Designing a minibinder against endoribonuclease YbeY

The target is YbeY from Chloroflexota, possibly a single domain of the protein: MVTHPPSRLTLEHPPNTPSPPQEEGIMVTLQVKRNIRLLVEKSKLLQAAQLTLDMAELAQKAELGIVIGNDEFIRSLNKKYRQVDAPTDVLSFTAGEVDPDTSDLYLGDVVISLPRAQEQANTGGHLLVEELQLLVVHGSLHLLGYDHVEASEKNKMQAAQDKILGELGVRAIGKL

The starting binder has 78 residues: MILLRYRHRRRIYFLLITREDLERFGLGPRPGSRPQALALTDETVRRRGVDPDEFKRFIQRNYPDAVFFETDEEEDDR

Folding the sequences together gives this model.
């Protein structure tokens, strides 16, 4: 079986600018922890990240990583990084550094707990793939500098998230 | 602490590594920056004058809880 890379990025432009199909690429990688069976189409998670980065209209080729892990893995990160000894659904680790080998902008990594995503999908009455796409979009927006601490920032982030999820066909499930 | 994504041969290691350990190898982020994540490859490590096998052994010795993922790619142009 051949794994396809994500479709080439299409940057979002002002209304009066044509949307060139092949100006630049964003590299999105997906890593699944070894003992995890991810039963959703990986391409949908890549699509969610890709669309988020398309919206950002980045000036240079950029990359980000998505990591699917278990509660033990993400709990260890949460404890060490945020001093919270508990699992969580998603963590974002912002980089913002240019890769010296490729000259691409490395945005960072989004780390997701599959068990937490499954529990949240079950509780919310929607598909696991929809929950994972939500978490990918949410984490990717954080890598792009969105924030939801203040009310005005929360509104901007929610609006961006809603727009992206709408384009993915995943509506009315995300709350900040 | 910094989340390090390190591609060594056919594995991608993920670990929280101290800034001090990275600086000891000359692999730290740019001066003045404080990223939460950093990505390295064997090519980058070699360019910084470090033997990738030695750095990987350092990780294994000092960060035994580091996780890794196997990659399907045989050759990486990075």
């Amino acid at each position: 079986m051949v794994t396809h890379p994500p479709s080439r990025l299409t940057l979002e432009h002002p209304p009066n600018t044509p949307s060139p199909p092949q100006e630049e690429g964003i590299m999105v990688t997906l890593q699944v922890k070894r003992n995890i069976r991810l039963l959703v189409e990986k391409s949908k998670l890549l699509q969610a990240a890709q669309l988020t980065l398309d919206m950002a209209e980045l000036a240079q080729k950029a990359e980000l990583g998505i990591v699917i892990g278990n509660d033990e893995f993400i709990r260890s990160l949460n404890k060490k990084y945020r001093q919270v000894d508990a699992p969580t659904d998603v963590l974002s680790f912002t980089a913002g550094e240019v890769d010296p080998d490729t000259s691409d902008l490395y945005l960072g990594d989004v780390v997701i707990s599959l068990p937490r995503a499954q529990e949240q999908a079950n509780t919310g009455g929607h598909l696991l793939v929809e929950e994972l796409q939500l978490l990918v979009v949410h984490g990717s927006l954080h890598l792009l500098g969105y924030d939801h601490v203040e009310a005005s920032e929360k509104n901007k982030m929610q609006a961006a998230q809603d727009k992206i999820l709408g384009e993915l066909g995943v509506r009315a499930i995300g709350k900040l | 602490m910094i989340l390090l994504r390190y591609r060594h041969r056919r594995r991608i290691y993920f670990l929280l590594i101290t800034r001090e350990d990275l600086e000891r190898f000359g692999l730290g982020p740019r001066p003045g920056s404080r990223p939460q994540a950093l990505a390295l490859t064997d090519e980058t490590v070699r360019r910084r004058g470090v033997d990738p096998d030695e750095f990987k052994r350092f990780i294994q010795r000092n960060y035994p809880d580091a996780v890794f993922f196997e990659t399907d790619e045989e050759e990486d142009d990075r």

The site spans a target helix bearing Phe73, Leu77, Lys80 and Tyr81, strands that include Gln31, Val67, Phe93, Thr94, Tyr106 and Asp109, and nearby loops. All structures and binding effects described here are computed, and none has been measured. Each design mutates the working design, the best binder so far, and is compared with it.

What does Leu16Glu do? Leu16, in the binder's second strand, rests against target Leu77 and Lys80.

Prediction: Computed binding goes down. The binder repositions, Glu16 touches target Tyr81 instead, and binder Gln36 loses its hold on Tyr81 and Phe93. A charged group probably suits this greasy patch poorly, even with a lysine nearby.

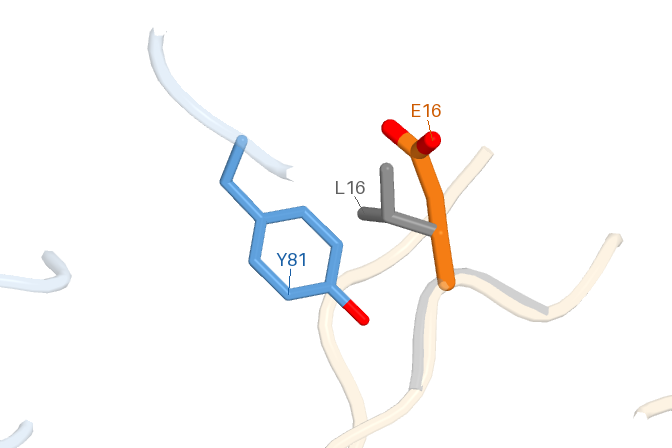
Leu16Glu near target Tyr81, with the old binder overlaid on the new pose, the old side chain gray, the new one orange and target residues blue. The close-ups each come from a single predicted structure, whose polar contacts are dashed; the text goes by what most predictions agree on, which may be fewer bonds.

How does Glu43Leu fare? Glu43, in the binder's second helix, has no lasting contact with the target.

Prediction: The mutation is predicted to be harmless but brings no gain. Leucine finds no partner either.

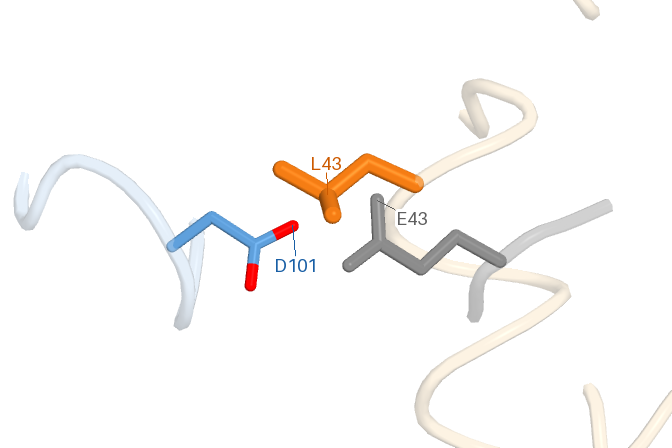
Glu43Leu, with target Asp101.

What about Ala37Leu? Ala37, in the binder's third strand, touches target Phe93 and forms a backbone hydrogen bond with Thr94.

Prediction: Computed binding is about the same. Leucine keeps both interactions and reaches target Ala95, Gly108 and Asp109, but the binder moves and its Leu16 leaves target Leu77 and Lys80. Gains and losses may cancel.

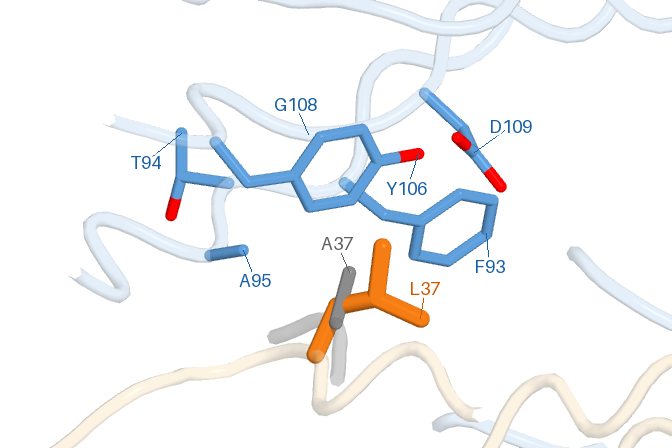
Ala37Leu, with target Phe93, Thr94, Ala95, Gly108 and Asp109.

What happens with Phe69Trp? Phe69, in the binder's fourth strand, lies against target Gln31, Val32, Lys33 and Val67.

Prediction: The larger ring is predicted to be tolerated, without benefit. In an adjusted pose, it trades target Gln31 for Arg34 and Phe73 and hydrogen-bonds to the Val32 backbone. The working design stays as it is.

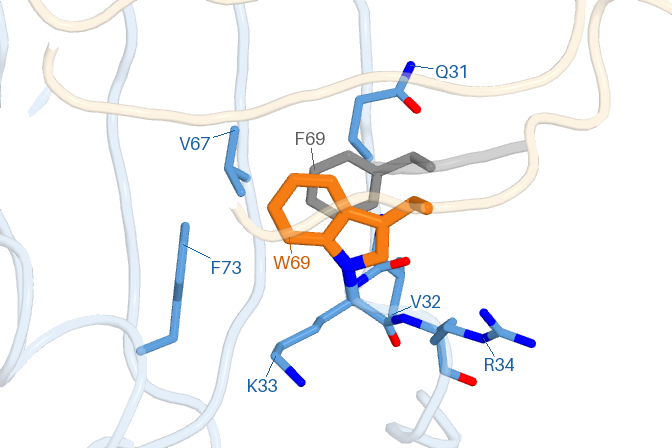
Phe69Trp, with target Gln31, Val32, Lys33, Arg34, Val67 and Phe73.

Does Leu38Ile matter? Leu38, in the binder's third strand, only grazes target Tyr106.

Prediction: Predicted affinity hardly changes. Isoleucine is just as marginal a contact, which probably explains the indifference.

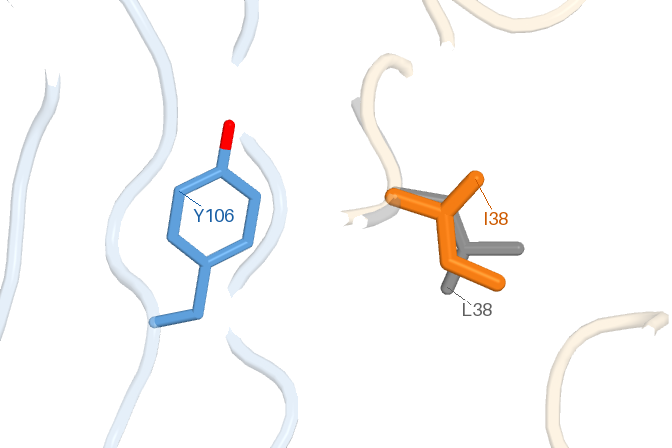
Leu38Ile, with target Tyr106.

What comes of Leu3Tyr? Leu3, in the binder's first strand, touches target Phe93.

Prediction: Predicted affinity increases, and this becomes the working design. Tyr3 keeps Phe93, adds target Leu77, Val111 and Asp109, and hydrogen-bonds to that aspartate. Binder Phe14 also gains target Phe73. Tyrosine seems well matched here, offering a ring to the hydrophobic residues and a hydroxyl to the acid beside them.

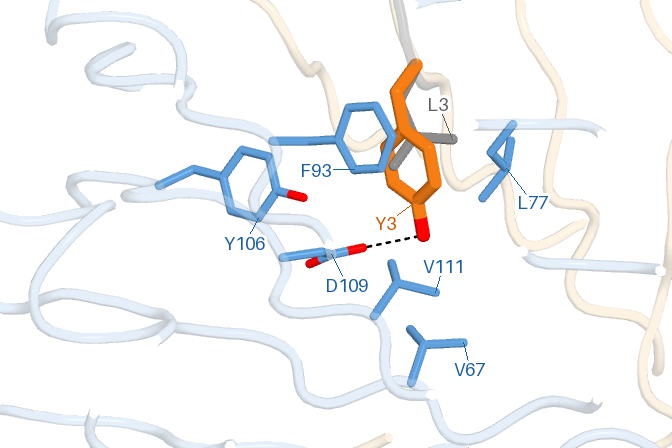
Leu3Tyr, with target Leu77, Phe93, Asp109 and Val111.

How does Tyr3Leu+Ser33Arg compare? Binder Tyr3 holds the contacts just described, while Ser33, in a binder loop, hydrogen-bonds to target Glu97.

Prediction: This is expected to be a weaker binder. Arg33 forms a salt bridge with Glu97 and hydrogen-bonds to the target backbone at Ala95 and Gly96, but Leu3 retains only Phe93. The new bonds apparently cannot make up for the missing tyrosine.

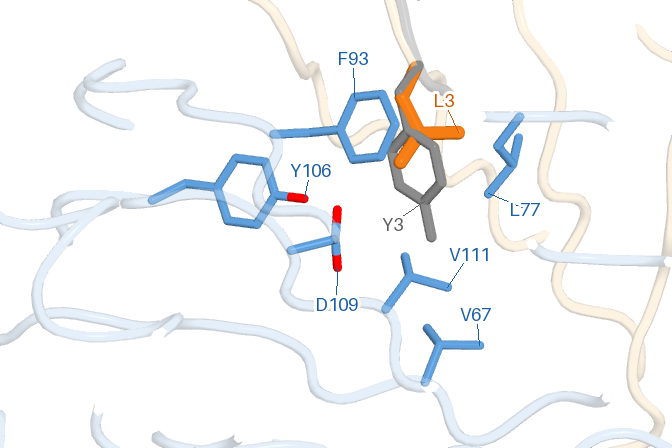
Tyr3Leu, with target Leu77, Phe93, Asp109 and Val111.

And Tyr3Leu+Phe68Trp? Binder Tyr3 links target Leu77, Phe93, Asp109 and Val111, whereas Phe68, in the fourth strand, has no stable target partner.

Prediction: The pair is predicted to be harmful. Trp68 reaches target Arg34, but position 3 again falls back to Phe93 alone, the likely source of the loss.

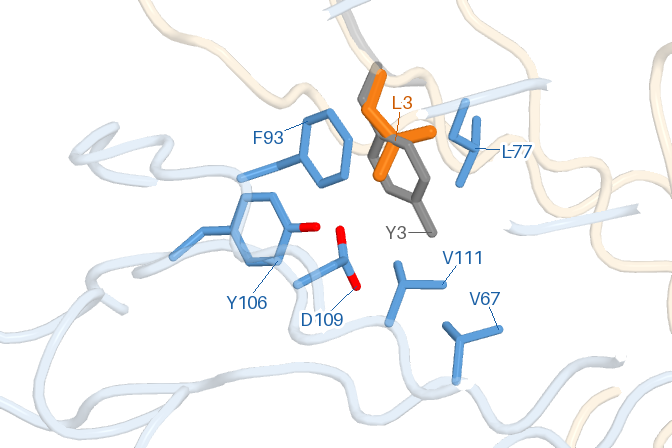
Tyr3Leu, with target Leu77, Phe93, Asp109 and Val111.

What does Ala37Tyr+Arg78Phe bring? Binder Ala37 now touches target Phe93, Ala95 and Tyr106 and pairs with the Thr94 backbone. Arg78, at the binder's end, brushes target Thr29 and Gln31.

Prediction: Computed binding goes down. Phe78 makes no lasting contact. The binder resettles, and Tyr37 loses the backbone bond while hydrogen-bonding to target Asp109, as binder Tyr3 lets go of Asp109 and Leu77. The tyrosines may compete, though neither mutation is tested alone.

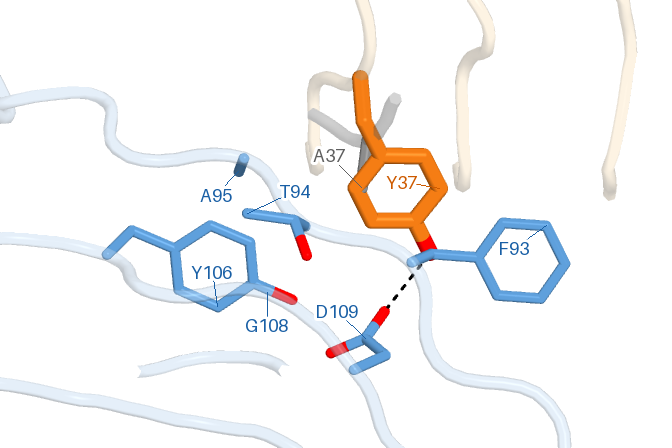
Ala37Tyr, with target Phe93, Thr94, Ala95, Gly108 and Asp109.

What is the effect of Thr71Ser? Thr71 sits in a binder loop without a regular target contact.

Prediction: The mutation is predicted to be helpful and joins the working design. Serine has no regular partner either, so the contacts do not explain the gain.

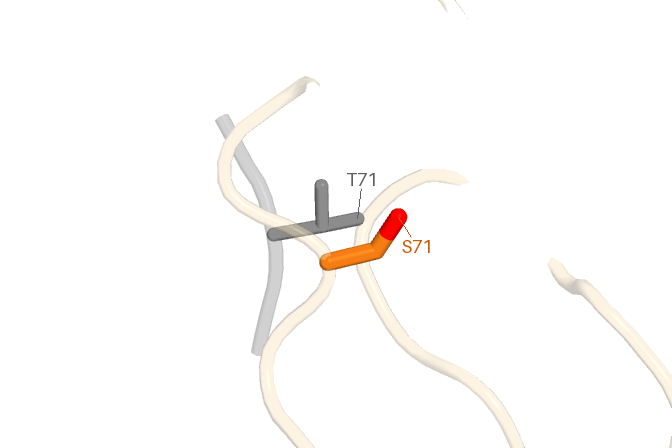
Thr71Ser, with no target residue close enough to draw.

How about Ser33Asn+Gln36Phe? In the same binder loop, Ser33 bonds to target Glu97, while Gln36 touches Tyr81, Phe93 and Thr94 and hydrogen-bonds to Tyr81 and the Thr94 backbone.

Prediction: Predicted affinity decreases. Asn33 preserves the Glu97 bond. Phe36 keeps the backbone pairing but loses Phe93 and the side-chain hydrogen bonds. That suggests glutamine's amide is useful, although the mutations are not separated.

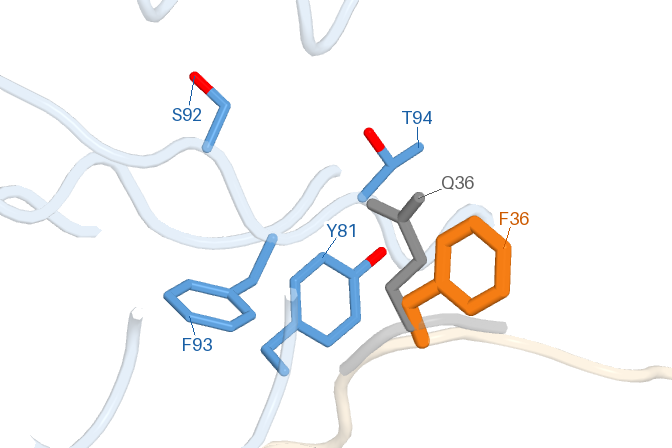
Gln36Phe, with target Tyr81, Phe93 and Thr94.

Where does Ala37Leu+Asp65Pro lead? Binder Ala37 meets target Phe93, Thr94 and Ala95, and Asp65, in a binder loop, forms a salt bridge with target Lys80.

Prediction: The combination is predicted to be severely damaging. Proline gives up the salt bridge. In a changed pose, Leu37 moves to target Tyr106, Gly108 and Asp109, and binder Tyr3 loses Asp109 and Val111. Leu37 was tolerated alongside Leu3, so crowding of Tyr3, the proline, or both could be responsible.

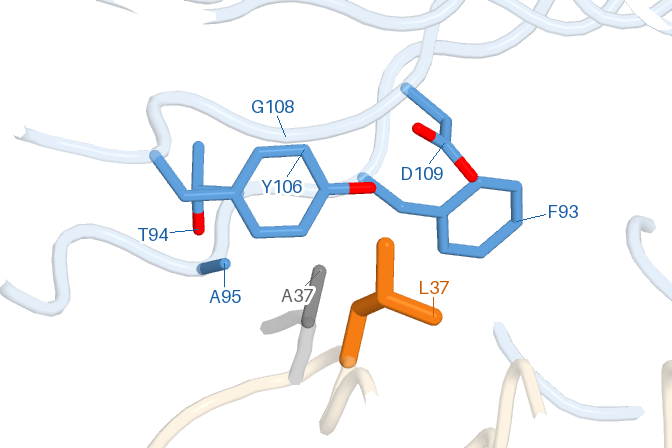
Ala37Leu, with target Phe93, Thr94, Tyr106, Gly108 and Asp109.

What follows from Tyr3Leu+Ser33Ala? Binder Tyr3 sits among target Leu77, Phe93 and Val111 and bonds to Asp109, while binder Ser33 bonds to target Glu97.

Prediction: Computed binding goes down sharply. Leu3 keeps only Phe93, Ala33 scarcely reaches Glu97, and binder Arg5 loses its salt bridge to target Glu63. The drop exceeds those of the earlier Tyr3Leu pairs, hinting that a hydrogen-bond donor at position 33 matters too.

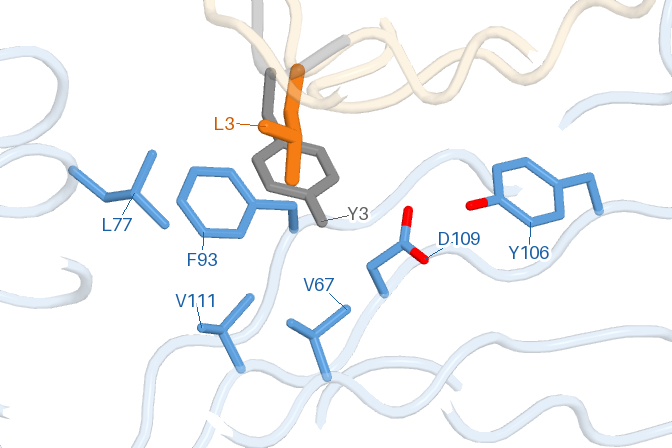
Tyr3Leu, with target Leu77, Phe93, Asp109 and Val111.

What does Leu16Ile+Ala39Leu do? Binder Leu16 now lies against target Leu77, Lys80 and Tyr81, and Ala39, in the third strand, touches target Tyr106.

Prediction: This is expected to be a stronger binder, and both mutations enter the working design. Each residue keeps its partners, though binder Gln36 loses its hydrogen bond to Tyr81. A snugger hydrophobic fit is plausible, but neither mutation can be credited individually.

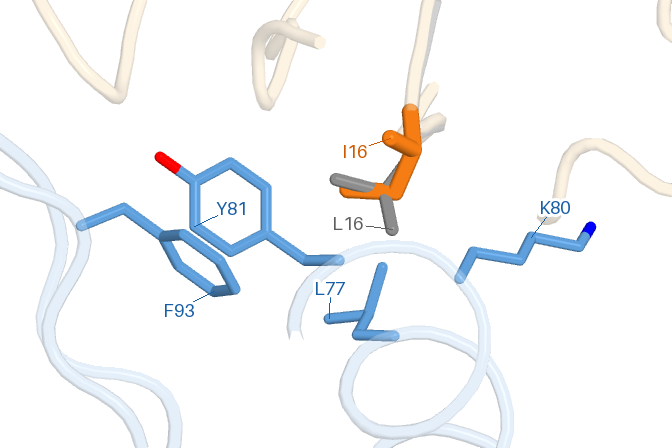
Leu16Ile, with target Leu77, Lys80 and Tyr81.

How does Phe69Tyr fare? Binder Phe69 currently contacts target Gln31, Val32, Lys33, Val67 and Phe73.

Prediction: The added hydroxyl is predicted to be harmful. The binder shifts, and the ring keeps only Val32 and Lys33. Since tryptophan was tolerated and touched Val67 and Phe73, poor placement of the hydroxyl is a likelier cause than size.

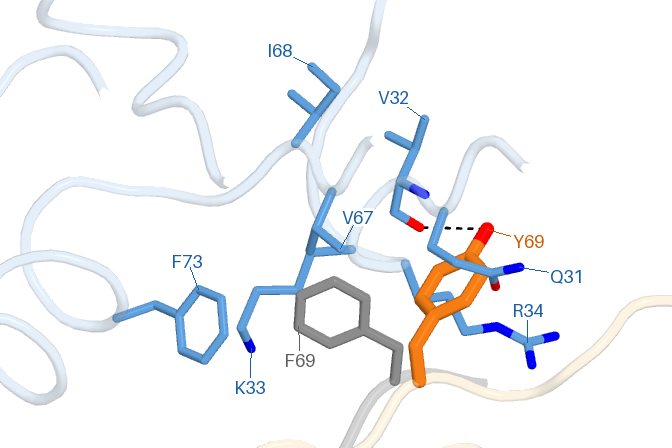
Phe69Tyr, with target Gln31, Val32, Lys33, Val67 and Phe73.

What about Ile12Tyr? Ile12, in the binder's second strand, rests on target Gln31.

Prediction: Predicted affinity decreases, and isoleucine stays. Tyrosine touches the same Gln31, so the contacts leave the loss unexplained.

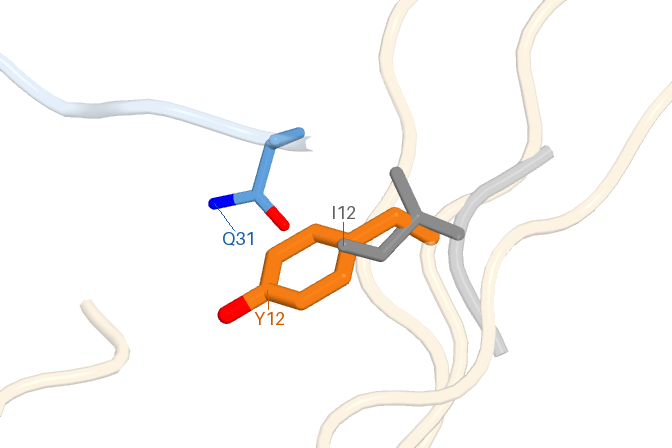
Ile12Tyr, with target Gln31.

The best design overall carries Leu3Tyr+Leu16Ile+Ala39Leu+Thr71Ser and is expected to be a much stronger binder than the starting one, with a confidently modelled interface: MIYLRYRHRRRIYFLIITREDLERFGLGPRPGSRPQALLLTDETVRRRGVDPDEFKRFIQRNYPDAVFFESDEEEDDR

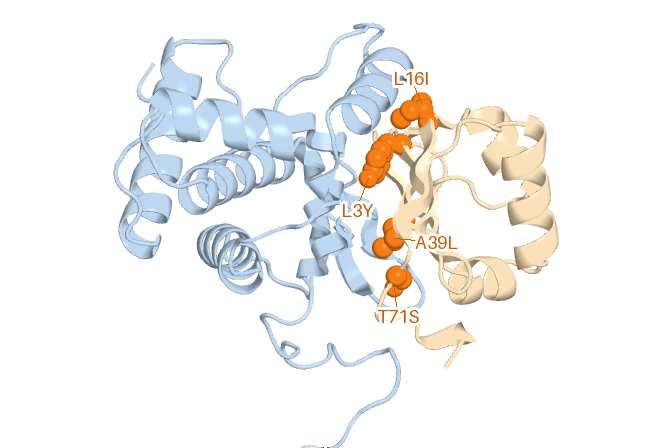
The final complex, with the target pale blue, the binder pale orange and side chains that differ from the start as orange spheres.

For this target, the predictions favor tyrosine at binder position 3, covering target Leu77, Phe93 and Val111 while bonding to Asp109. They also favor hydrophobic side chains around it: binder Ile16 against the target helix, Leu39 against target Tyr106, and Phe14 and Phe69 against target Val67 and Phe73.

The preferred polar arrangement has binder Gln36 and a small Ala37 pairing with the target's Thr94 backbone, and a donor at binder position 33 facing target Glu97. The modelled interface also has salt bridges from binder Arg5 to target Glu63 and Asp109, Arg47 to Asp101, Asp65 to Lys80 and Glu70 to Arg34, though none is tested alone.

On the binder, the predictions argue against glutamate at position 16, tyrosine at 12 or 69, and giving up Tyr3. Less certainly, they discourage phenylalanine at 36, proline at 65 and bulk at 37 when Tyr3 is present.